# Substitutions in a minibinder against a Cytophagales nucleotidyltransferase

The target was a nucleotidyltransferase from Cytophagales.

Target sequence: MAYDDPNHNVFEIFKRNAVEYMVVGGFAVSYYGDYRKSKTASGHELDKPDLDFWYNPSYENYYRLLNALQELGRDVTRYRDDPAPSPKKSVFKYEFDDYTLDVLPIIKASLKFWEAYTRRKVIEQNGIEIPFISLDDLIQDKQAMGRQKDLADIENLKRNNPPQVS

Starting binder sequence: NEEEEKEERAYMVKIHKIIMNEKAKGEFSADDVVKEALKLLGGEEKIELLKKLLDDLEESADPEIRELIKKIKEKVKELQ

The two are predicted to dock like this:
């Protein structure tokens, strides 16, 4: 039900709580690799996706993130009550029935969150906005990760998104 | 050390709250933020610590908040 119900949809909950974030990782690779930019996900009986969110590790956004996670049904009390939080080092990993969610304050690429955020690609699916890392920034992150599967992802991304001929 | 870093993070979250409370008033006073932050830290002798914490807060701050931190830093500079 995560994708069918805006009140319980992870993307809608993050938007409703004004969390500053971008989708990265495999879900972003799938978006750009499949050219599904204009298609809605609601027409799919999909495999359980692995979602990776890169969030802005400011204190204000950290507490907005905690509010979103609480709305998703997670107990965030120990984070909310921490008198000395470390947003820049806080990683949140959850498994839900319909997806897994990793929320990270940093990626492997040497990119500043706000600069990458200005380049983000916001896609609307069934009235729900999904903010993706830009293609170029995704490739940079995969290059920095450098595993064989990441290099394969880069090849797929370039094949499915050829440079525009000027 | 780790104990000092934890204490500094505790001060940073409190200074962040001071900034956000002042912003919510609708009439932002950088001078009031500096006064309250130095009181929190233990007095005007802590001005170098305040400068360090403001630099750290500025790094990831939203653009609007970053501009407020810049105003606060200018007020801190006037005390030196």
């Amino acid at each position: 039900m995560a994708y069918d119900d805006p009140n319980h949809n992870v993307f809608e909950i993050f938007k409703r709580n004004a969390v500053e974030y971008m989708v990265v990782g495999g879900f972003a690779v799938s978006y750009y690799g499949d050219y599904r930019k204009s298609k809605t996900a609601s027409g799919h009986e999909l495999d359980k996706p692995d979602l990776d969110f890169w969030y802005n590790p400011s204190y204000e956004n950290y507490y907005r993130l905690l509010n979103a996670l609480q709305e998703l049904g997670r107990d965030v009390t120990r984070y909310r009550d921490d008198p000395a939080p470390s947003p820049k080092k806080s990683v949140f990993k959850y498994e839900f029935d319909d997806y897994t969610l990793d929320v990270l304050p940093i990626i492997k690429a040497s990119l500043k969150f706000w600069e990458a955020y200005t380049r983000r690609k916001v896609i609307e699916q069934n009235g729900i906005e999904i903010p993706f890392i830009s293609l170029d920034d995704l490739i940079q992150d995969k290059q920095a990760m450098g595993r064989q599967k990441d290099l394969a992802d880069i090849e797929n991304l370039k094949r499915n998104n050829p440079p525009q001929v000027s | 050390n780790e104990e000092e870093e934890k204490e500094e993070r505790a001060y940073m979250v409190k200074i962040h709250k001071i900034i956000m409370n002042e912003k919510a008033k609708g009439e932002f006073s950088a001078d009031d933020v500096v006064k309250e932050a130095l009181k929190l830290l233990g007095g005007e002798e802590k001005i170098e610590l305040l400068k360090k914490l403001l630099d750290d807060l500025e790094e990831s701050a939203d653009p609007e908040i970053r501009e407020l931190i810049k105003k606060i830093k200018e007020k801190v500079k006037e005390l030196q």

Each variant's structure and change in binding were predicted by computation, not measured.

## 1. R9K and S60E

Binder Arg9, in helix 1, hydrogen-bonded to the backbone of target Ala84 and lay against Ala84 and Ser86. Binder Ser60, in helix 3, made backbone hydrogen bonds to target Asn56 and Trp114 and touched Pro57 and Ser58. With R9K and S60E, predicted affinity was far lower than for the starting design, which remained the reference (the best design so far). The complex could not be modelled reliably, and the effects of the two substitutions could not be separated.

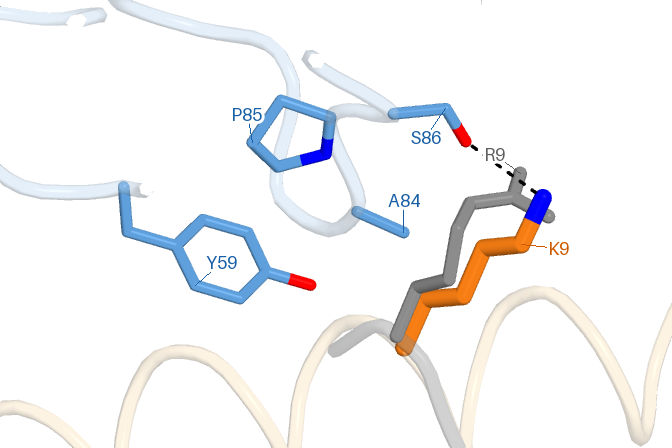
R9K is shown with the old side chain in gray, the new one in orange, and target Tyr59, Ala84, Pro85 and Ser86 in blue. Here and below, any dashes link polar atoms that lie close in one sampled model; the text counts only contacts that most of the models share.

## 2. D56Q and D62H

Binder Asp56, in helix 3, grazed target Lys88. Binder Asp62, in a loop, touched target Trp114 and formed a salt bridge with Arg64, but lay near the acidic Glu20 and Glu60. The variant ranked about level with the reference and was not kept. Gln56 still grazed Lys88, and His62 retained only the Trp114 contact. Relief of charge repulsion may have offset the lost salt bridge.

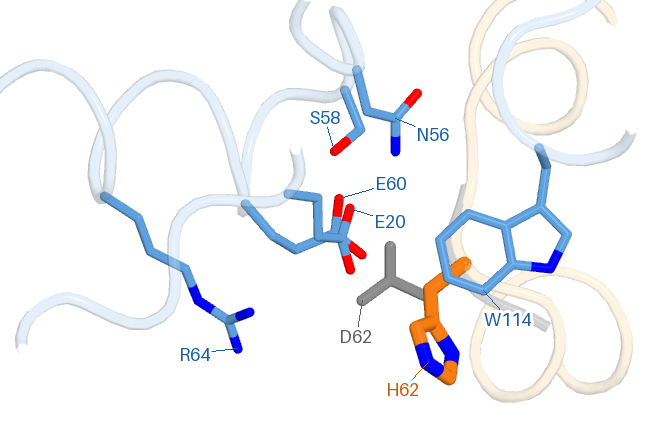
D62H is shown among target Glu20, Glu60, Arg64 and Trp114.

## 3. H16F

Binder His16, in helix 1, rested against target Tyr59 and Glu60. H16F underperformed the reference in silico and was dropped. Phe16 touched the same residues, while binder Ala10 lost contact with target Ala84. A larger ring with no polar atoms was probably a poorer neighbour for the Glu60 carboxylate.

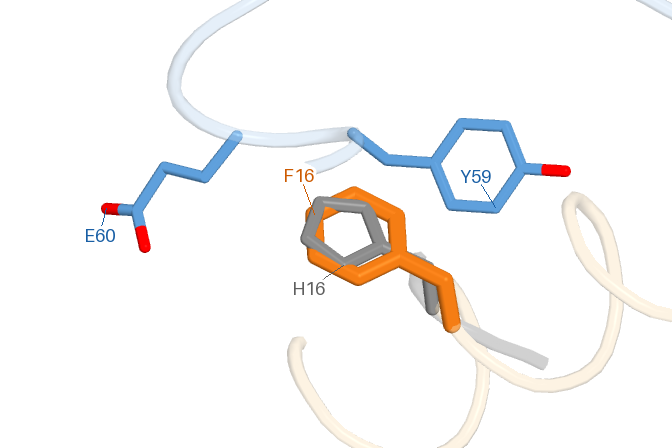
H16F is shown beside target Tyr59 and Glu60.

## 4. A10G

A10G removed the methyl group of binder Ala10, a helix 1 residue in contact with target Ala84. Predicted affinity was essentially unchanged, and alanine was retained. Gly10 only brushed target Pro83 and Ala84, while binder Ile65 gained a contact with target Glu60. Either the methyl contributed little or the new contact compensated.

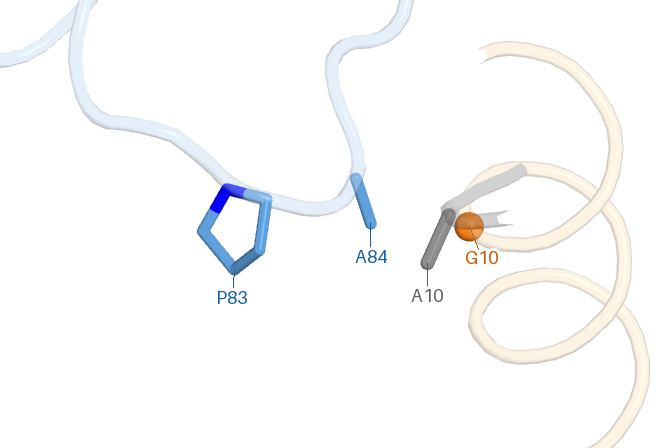
A10G is shown next to target Pro83 and Ala84.

## 5. R9F and A10P

Binder Arg9 and Ala10 both met the target loop at Ala84, with the arginine also reaching Ser86. The variant carrying R9F and A10P ranked far lower and was discarded. It yielded no dependable binding geometry. Phenylalanine cannot donate arginine's side-chain hydrogen bonds, and proline tends to disrupt a helix, so either could have been responsible.

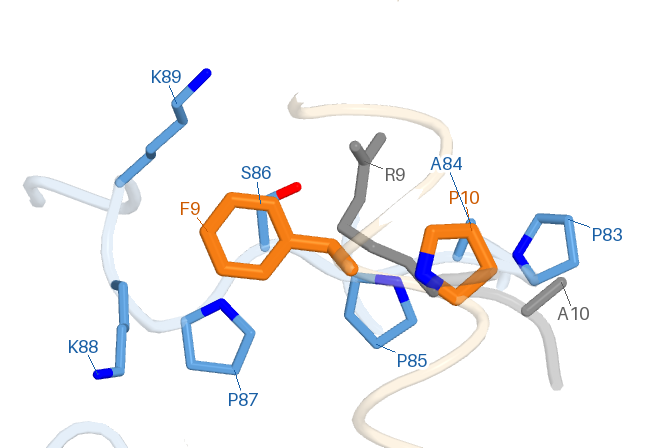
R9F and A10P are shown with the target segment from Pro83 to Lys89.

## 6. A61D

Binder Ala61, in the loop after helix 3, made a backbone hydrogen bond to target Trp114. Predicted affinity was lower with A61D, and the reference stood. Asp61 instead touched target Phe113 and hydrogen-bonded to its backbone. Binder Arg9 lost its contact with target Ser86, binder His16 that with target Glu60, and binder Ser60 its bond to target Asn56. These scattered losses suggested that the new interaction shifted the whole binder.

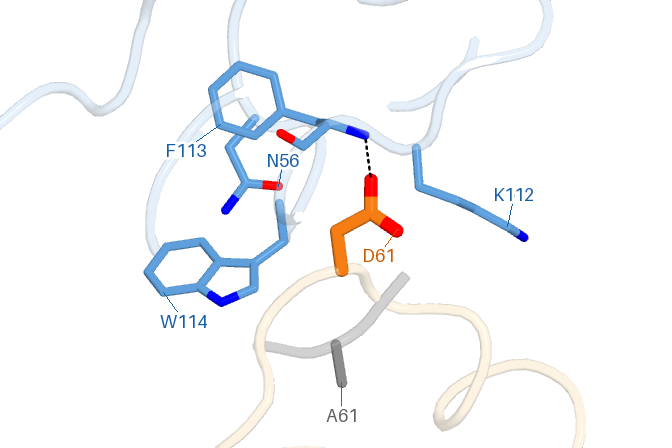
A61D is shown near target Asn56, Lys112, Phe113 and Trp114, with the old binder superimposed on the new pose.

## 7. R9T

R9T alone replaced the binder arginine that bonded to the backbone of target Ala84 and lay along Ser86. The variant ranked lower and was not kept. Thr9 made only glancing contact with target Tyr59, Ala84, Pro85 and Ser86. Binder Val13 took over from Ala10 against target Ala84, and binder His16 gained a hydrogen bond to target Glu60. Threonine was probably too short to bond to the loop backbone, a loss these gains apparently did not repay.

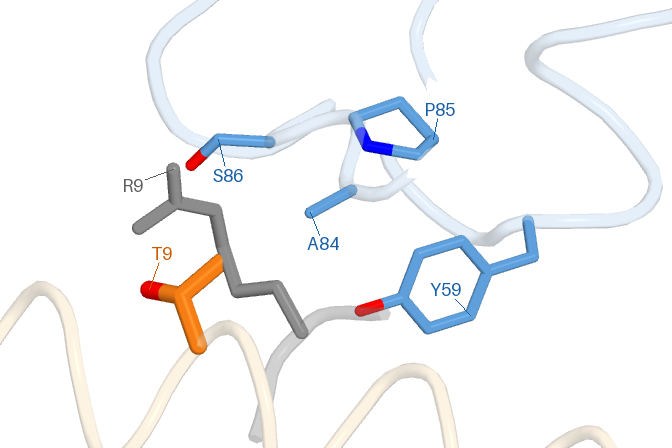
R9T is shown with target Tyr59, Ala84, Pro85 and Ser86.

## 8. S60E

Binder Ser60 sat against target Pro57 and Ser58, its backbone bonded to Asn56 and Trp114. On its own, S60E underperformed in silico, though less severely than with R9K, and was set aside. The new glutamate kept the Asn56 bond and Pro57 contact but lost the others. Binder His16 gained a hydrogen bond to target Glu60, and binder Ala10 left target Ala84. A long, charged side chain seemed to fit this site poorly. Comparison with variant 1 implied that lysine at binder position 9 did further harm despite preserving the charge.

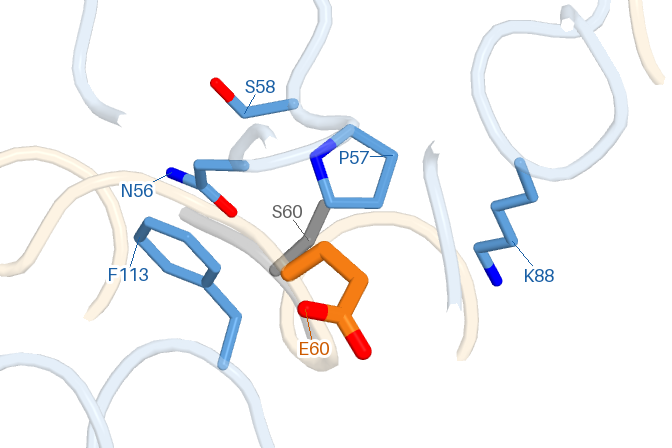
S60E is shown with target Asn56, Pro57, Ser58, Lys88 and Phe113.

## 9. E27V

Binder Glu27 lay in a loop without persistent contact with the target. E27V left predicted affinity about the same and was not adopted. Val27 did not engage the target either, which probably explained the tolerance.

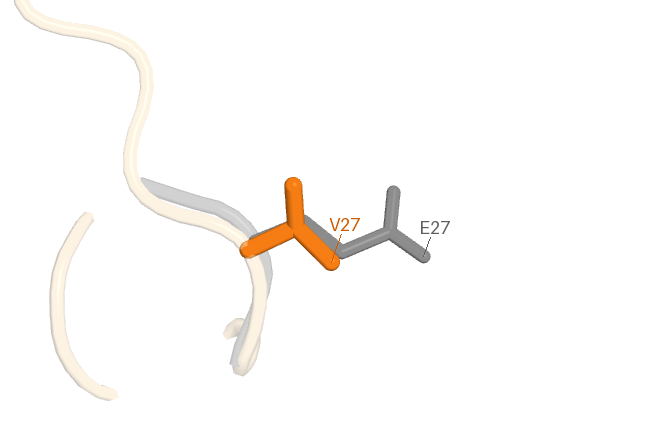
E27V is shown with no target residue near enough to be drawn.

## 10. A10G and H16F

This variant combined substitutions at binder Ala10, which touched target Ala84, and binder His16, which touched target Tyr59 and Glu60. It ranked lower, leaving the reference in place. Gly10 skimmed Pro83 and Ala84, and Phe16 kept the histidine's partners. Given the results of each substitution alone, phenylalanine was the likely cause.

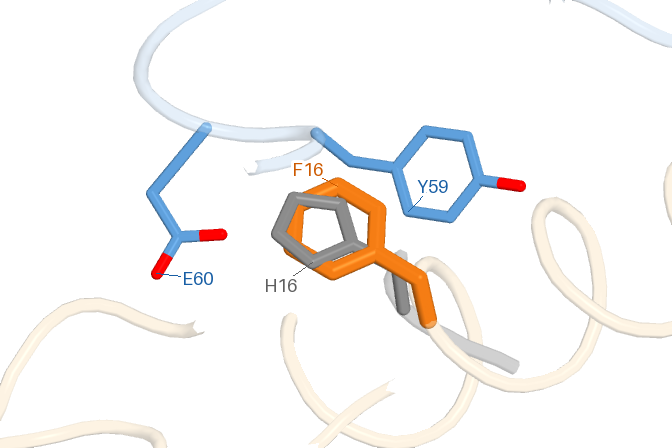
The H16F substitution of this pair is shown against target Tyr59 and Glu60.

## 11. R9K and R66Y

Binder Arg9 engaged target Ala84 and Ser86, whereas binder Arg66, in helix 4, scarcely reached target Trp114. Together, R9K and R66Y greatly underperformed in silico and were rejected. The binder could not be placed with confidence. The resemblance to variant 1 pointed to lysine, which lacks arginine's flat, hydrogen-bonding guanidinium group, although a cost from Tyr66 could not be excluded.

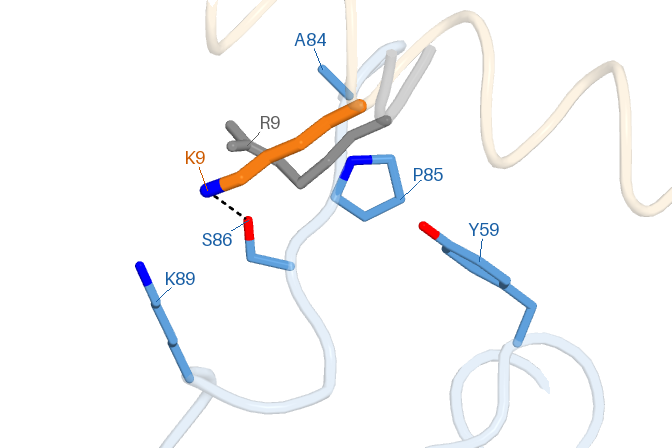
R9K is shown near target Tyr59, Ala84, Pro85, Ser86 and Lys89.

## 12. R9M and H16V

In binder helix 1, Arg9 bonded to the backbone of target Ala84, and His16 met target Tyr59 and Glu60. Predicted affinity was far lower with R9M and H16V, and neither was kept. No trustworthy arrangement of the complex emerged. Methionine offers length without a side-chain hydrogen-bond donor, which may have released the target loop, but the valine's share was unknown.

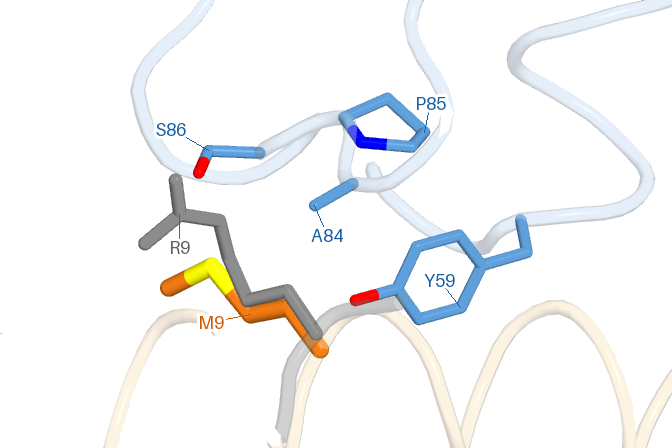
R9M is shown alongside target Tyr59, Ala84, Pro85 and Ser86.

## 13. S60N

S60N replaced the binder serine that touched target Pro57 and Ser58 and bonded through its backbone to Asn56 and Trp114. The variant ranked higher and became the reference. Asn60 preserved all these interactions and added none, so the contacts did not explain the gain. A compact, neutral amide may have filled the site better than serine while avoiding glutamate's length and charge.

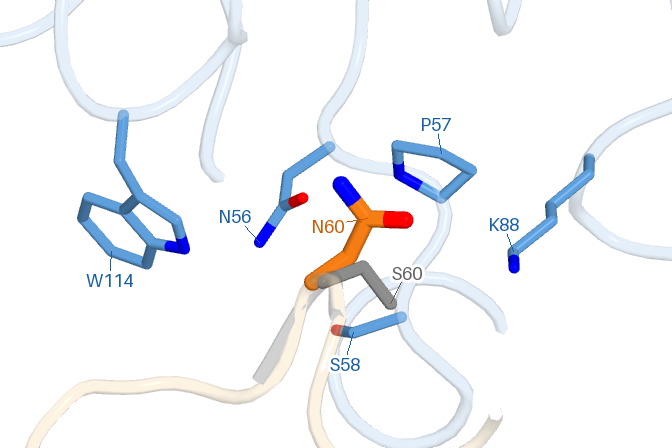
S60N is shown with target Asn56, Pro57, Ser58, Lys88 and Trp114.

## 14. P63I

Binder Pro63, in helix 4, leaned on target Trp114. With P63I, the design performed about the same in silico as the S60N reference, and proline stayed. Ile63 had no lasting contact with the target, suggesting that the proline's contact with the indole ring was dispensable.

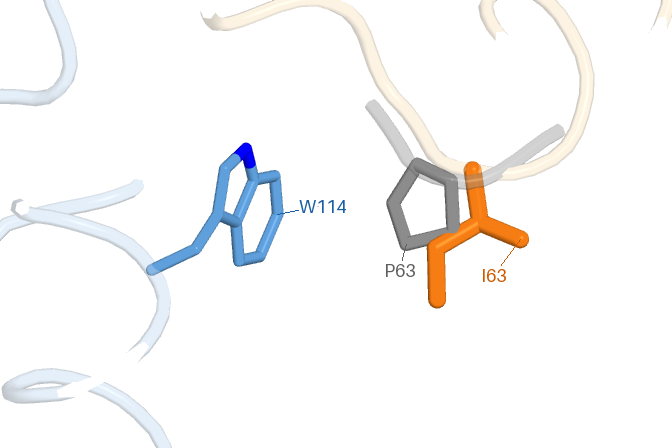
P63I is shown beside target Trp114.

## 15. L57E and A61G

Binder Leu57, in helix 3, lay against target Tyr59, and the backbone of binder Ala61 bonded to target Trp114. The variant with L57E and A61G ranked far lower and was discarded. Glu57 and Gly61 only grazed those respective partners. Binder Asn60 also lost its bond to Trp114, and binder Asp62 its salt bridge with target Arg64. A charge in place of nonpolar packing, a more flexible loop, or both may have loosened this region.

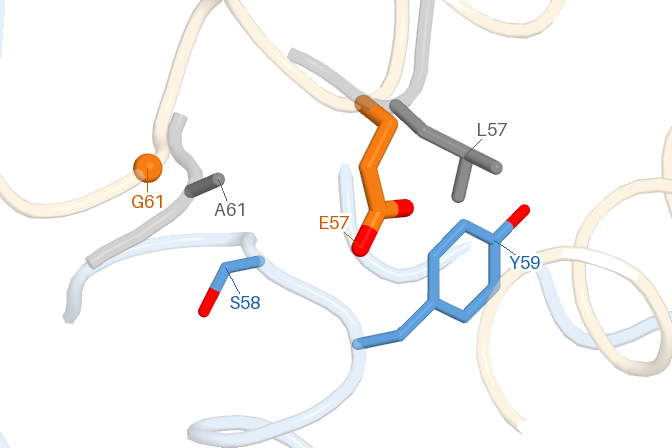
L57E and A61G are shown with target Ser58 and Tyr59.

## 16. H16T and L41I

In the S60N reference, binder His16 touched target Tyr59, while binder Leu41, in helix 2, had no consistent target contact. Predicted affinity was far higher with H16T and L41I, and both entered the reference.

Thr16 lay against target Tyr59 and Glu60. Binder Arg9 gained a hydrogen bond to the backbone of target Pro85, and binder Met20 reached target Glu60. The bond from binder Ala61 to target Trp114 and the salt bridge from binder Asp62 to target Arg64 were lost. A small polar residue may have let helix 1 settle closer to the target. Its location made Thr16 the likelier contributor, but neither substitution was tested alone.

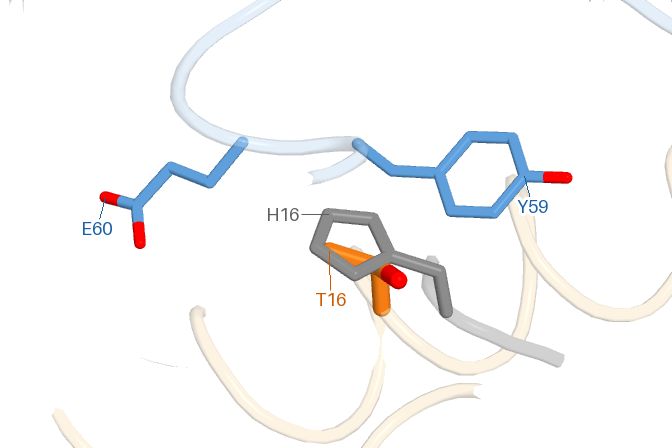
H16T is shown next to target Tyr59 and Glu60.

## 17. M20L

Binder Met20, in helix 1, now rested on target Glu60. The M20L variant ranked about equal to the reference and was not carried forward. Leu20 made only marginal contact with Glu60, so close packing here appeared to matter little.

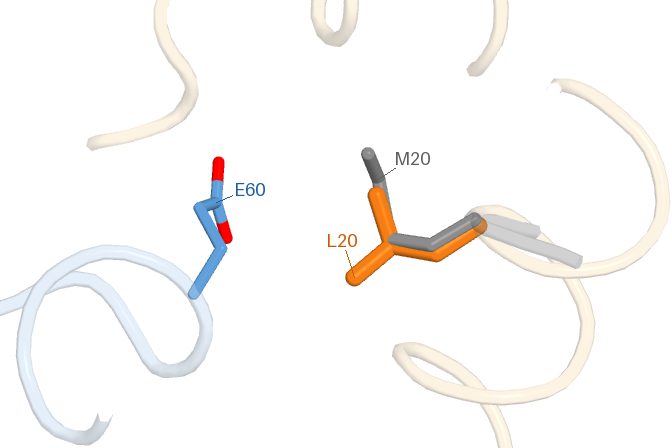
M20L is shown with target Glu60.

## 18. V13I

Binder Val13, in helix 1, nestled among target Tyr59, Tyr63 and Pro85. V13I underperformed in silico by a wide margin, and valine was retained. Ile13 still touched Tyr59 and Pro85 but lost Tyr63. Since both side chains are nonpolar and β-branched, the likely problem was size: the site seemed unable to accommodate an extra carbon.

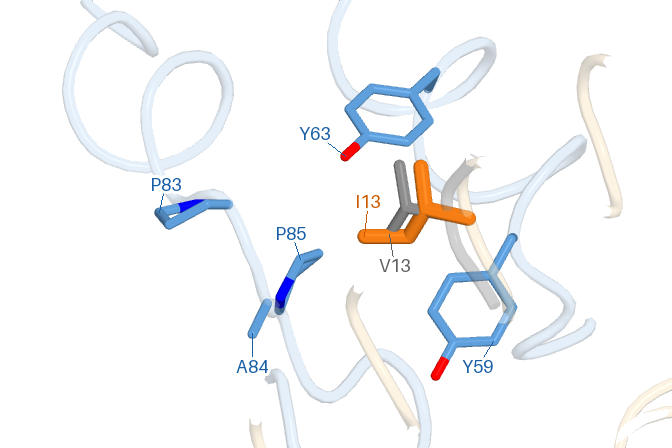
V13I is shown among target Tyr59, Tyr63, Pro83, Ala84 and Pro85.

## Final design and the preferences of the target

The best design was variant 16, which carried H16T, L41I and S60N. It ranked far higher than the starting design, and its interface was predicted with confidence.

Final binder sequence: NEEEEKEERAYMVKITKIIMNEKAKGEFSADDVVKEALKLIGGEEKIELLKKLLDDLEENADPEIRELIKKIKEKVKELQ

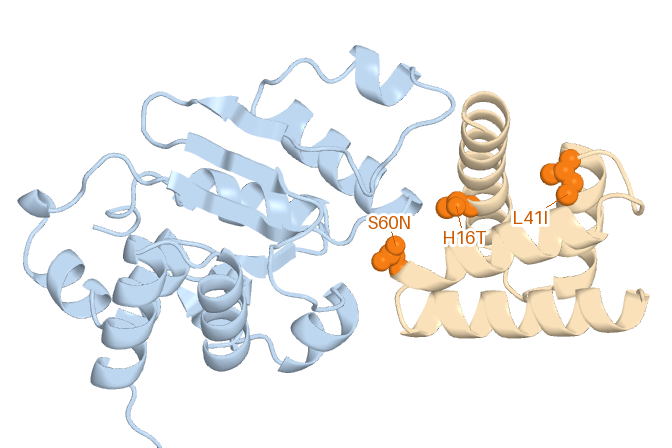
The final complex is shown with the target in pale blue, the binder in pale orange and the side chains that differ from the start as orange spheres.

In binder helix 1, the predictions favored arginine at position 9, where it hydrogen-bonded to target Ser86 and the backbone of Ala84 and Pro85. Every variant lacking it ranked lower. They favored valine over the larger isoleucine at position 13, against target Tyr59, Tyr63 and Pro85. At position 16, beside target Tyr59 and Glu60, they disfavored phenylalanine and appeared to prefer the small, polar threonine, although its benefit was seen only together with L41I.

In binder helix 3, the predictions favored a compact, neutral, polar residue at position 60, best of all asparagine, set against target Pro57 and Ser58 with backbone bonds to Asn56 and Trp114. They also supported keeping the nonpolar binder Leu57 against target Tyr59, though it was changed only jointly with Ala61. Acidic substitutions at binder positions 60 and 61 each lowered predicted affinity and were best avoided.

Binder Lys6, Met12 and Glu59 contacted target Ala84, Tyr59 and Lys88, respectively, but were never varied. Some substitutions at binder positions 10, 20, 27, 56, 62 and 63 were tolerated without benefit. Overall, the predictions favored an arginine bonded to the target's Ala84 loop, closely fitting side chains without added bulk around its Tyr59, and no new negative charge near its Asn56 and Trp114.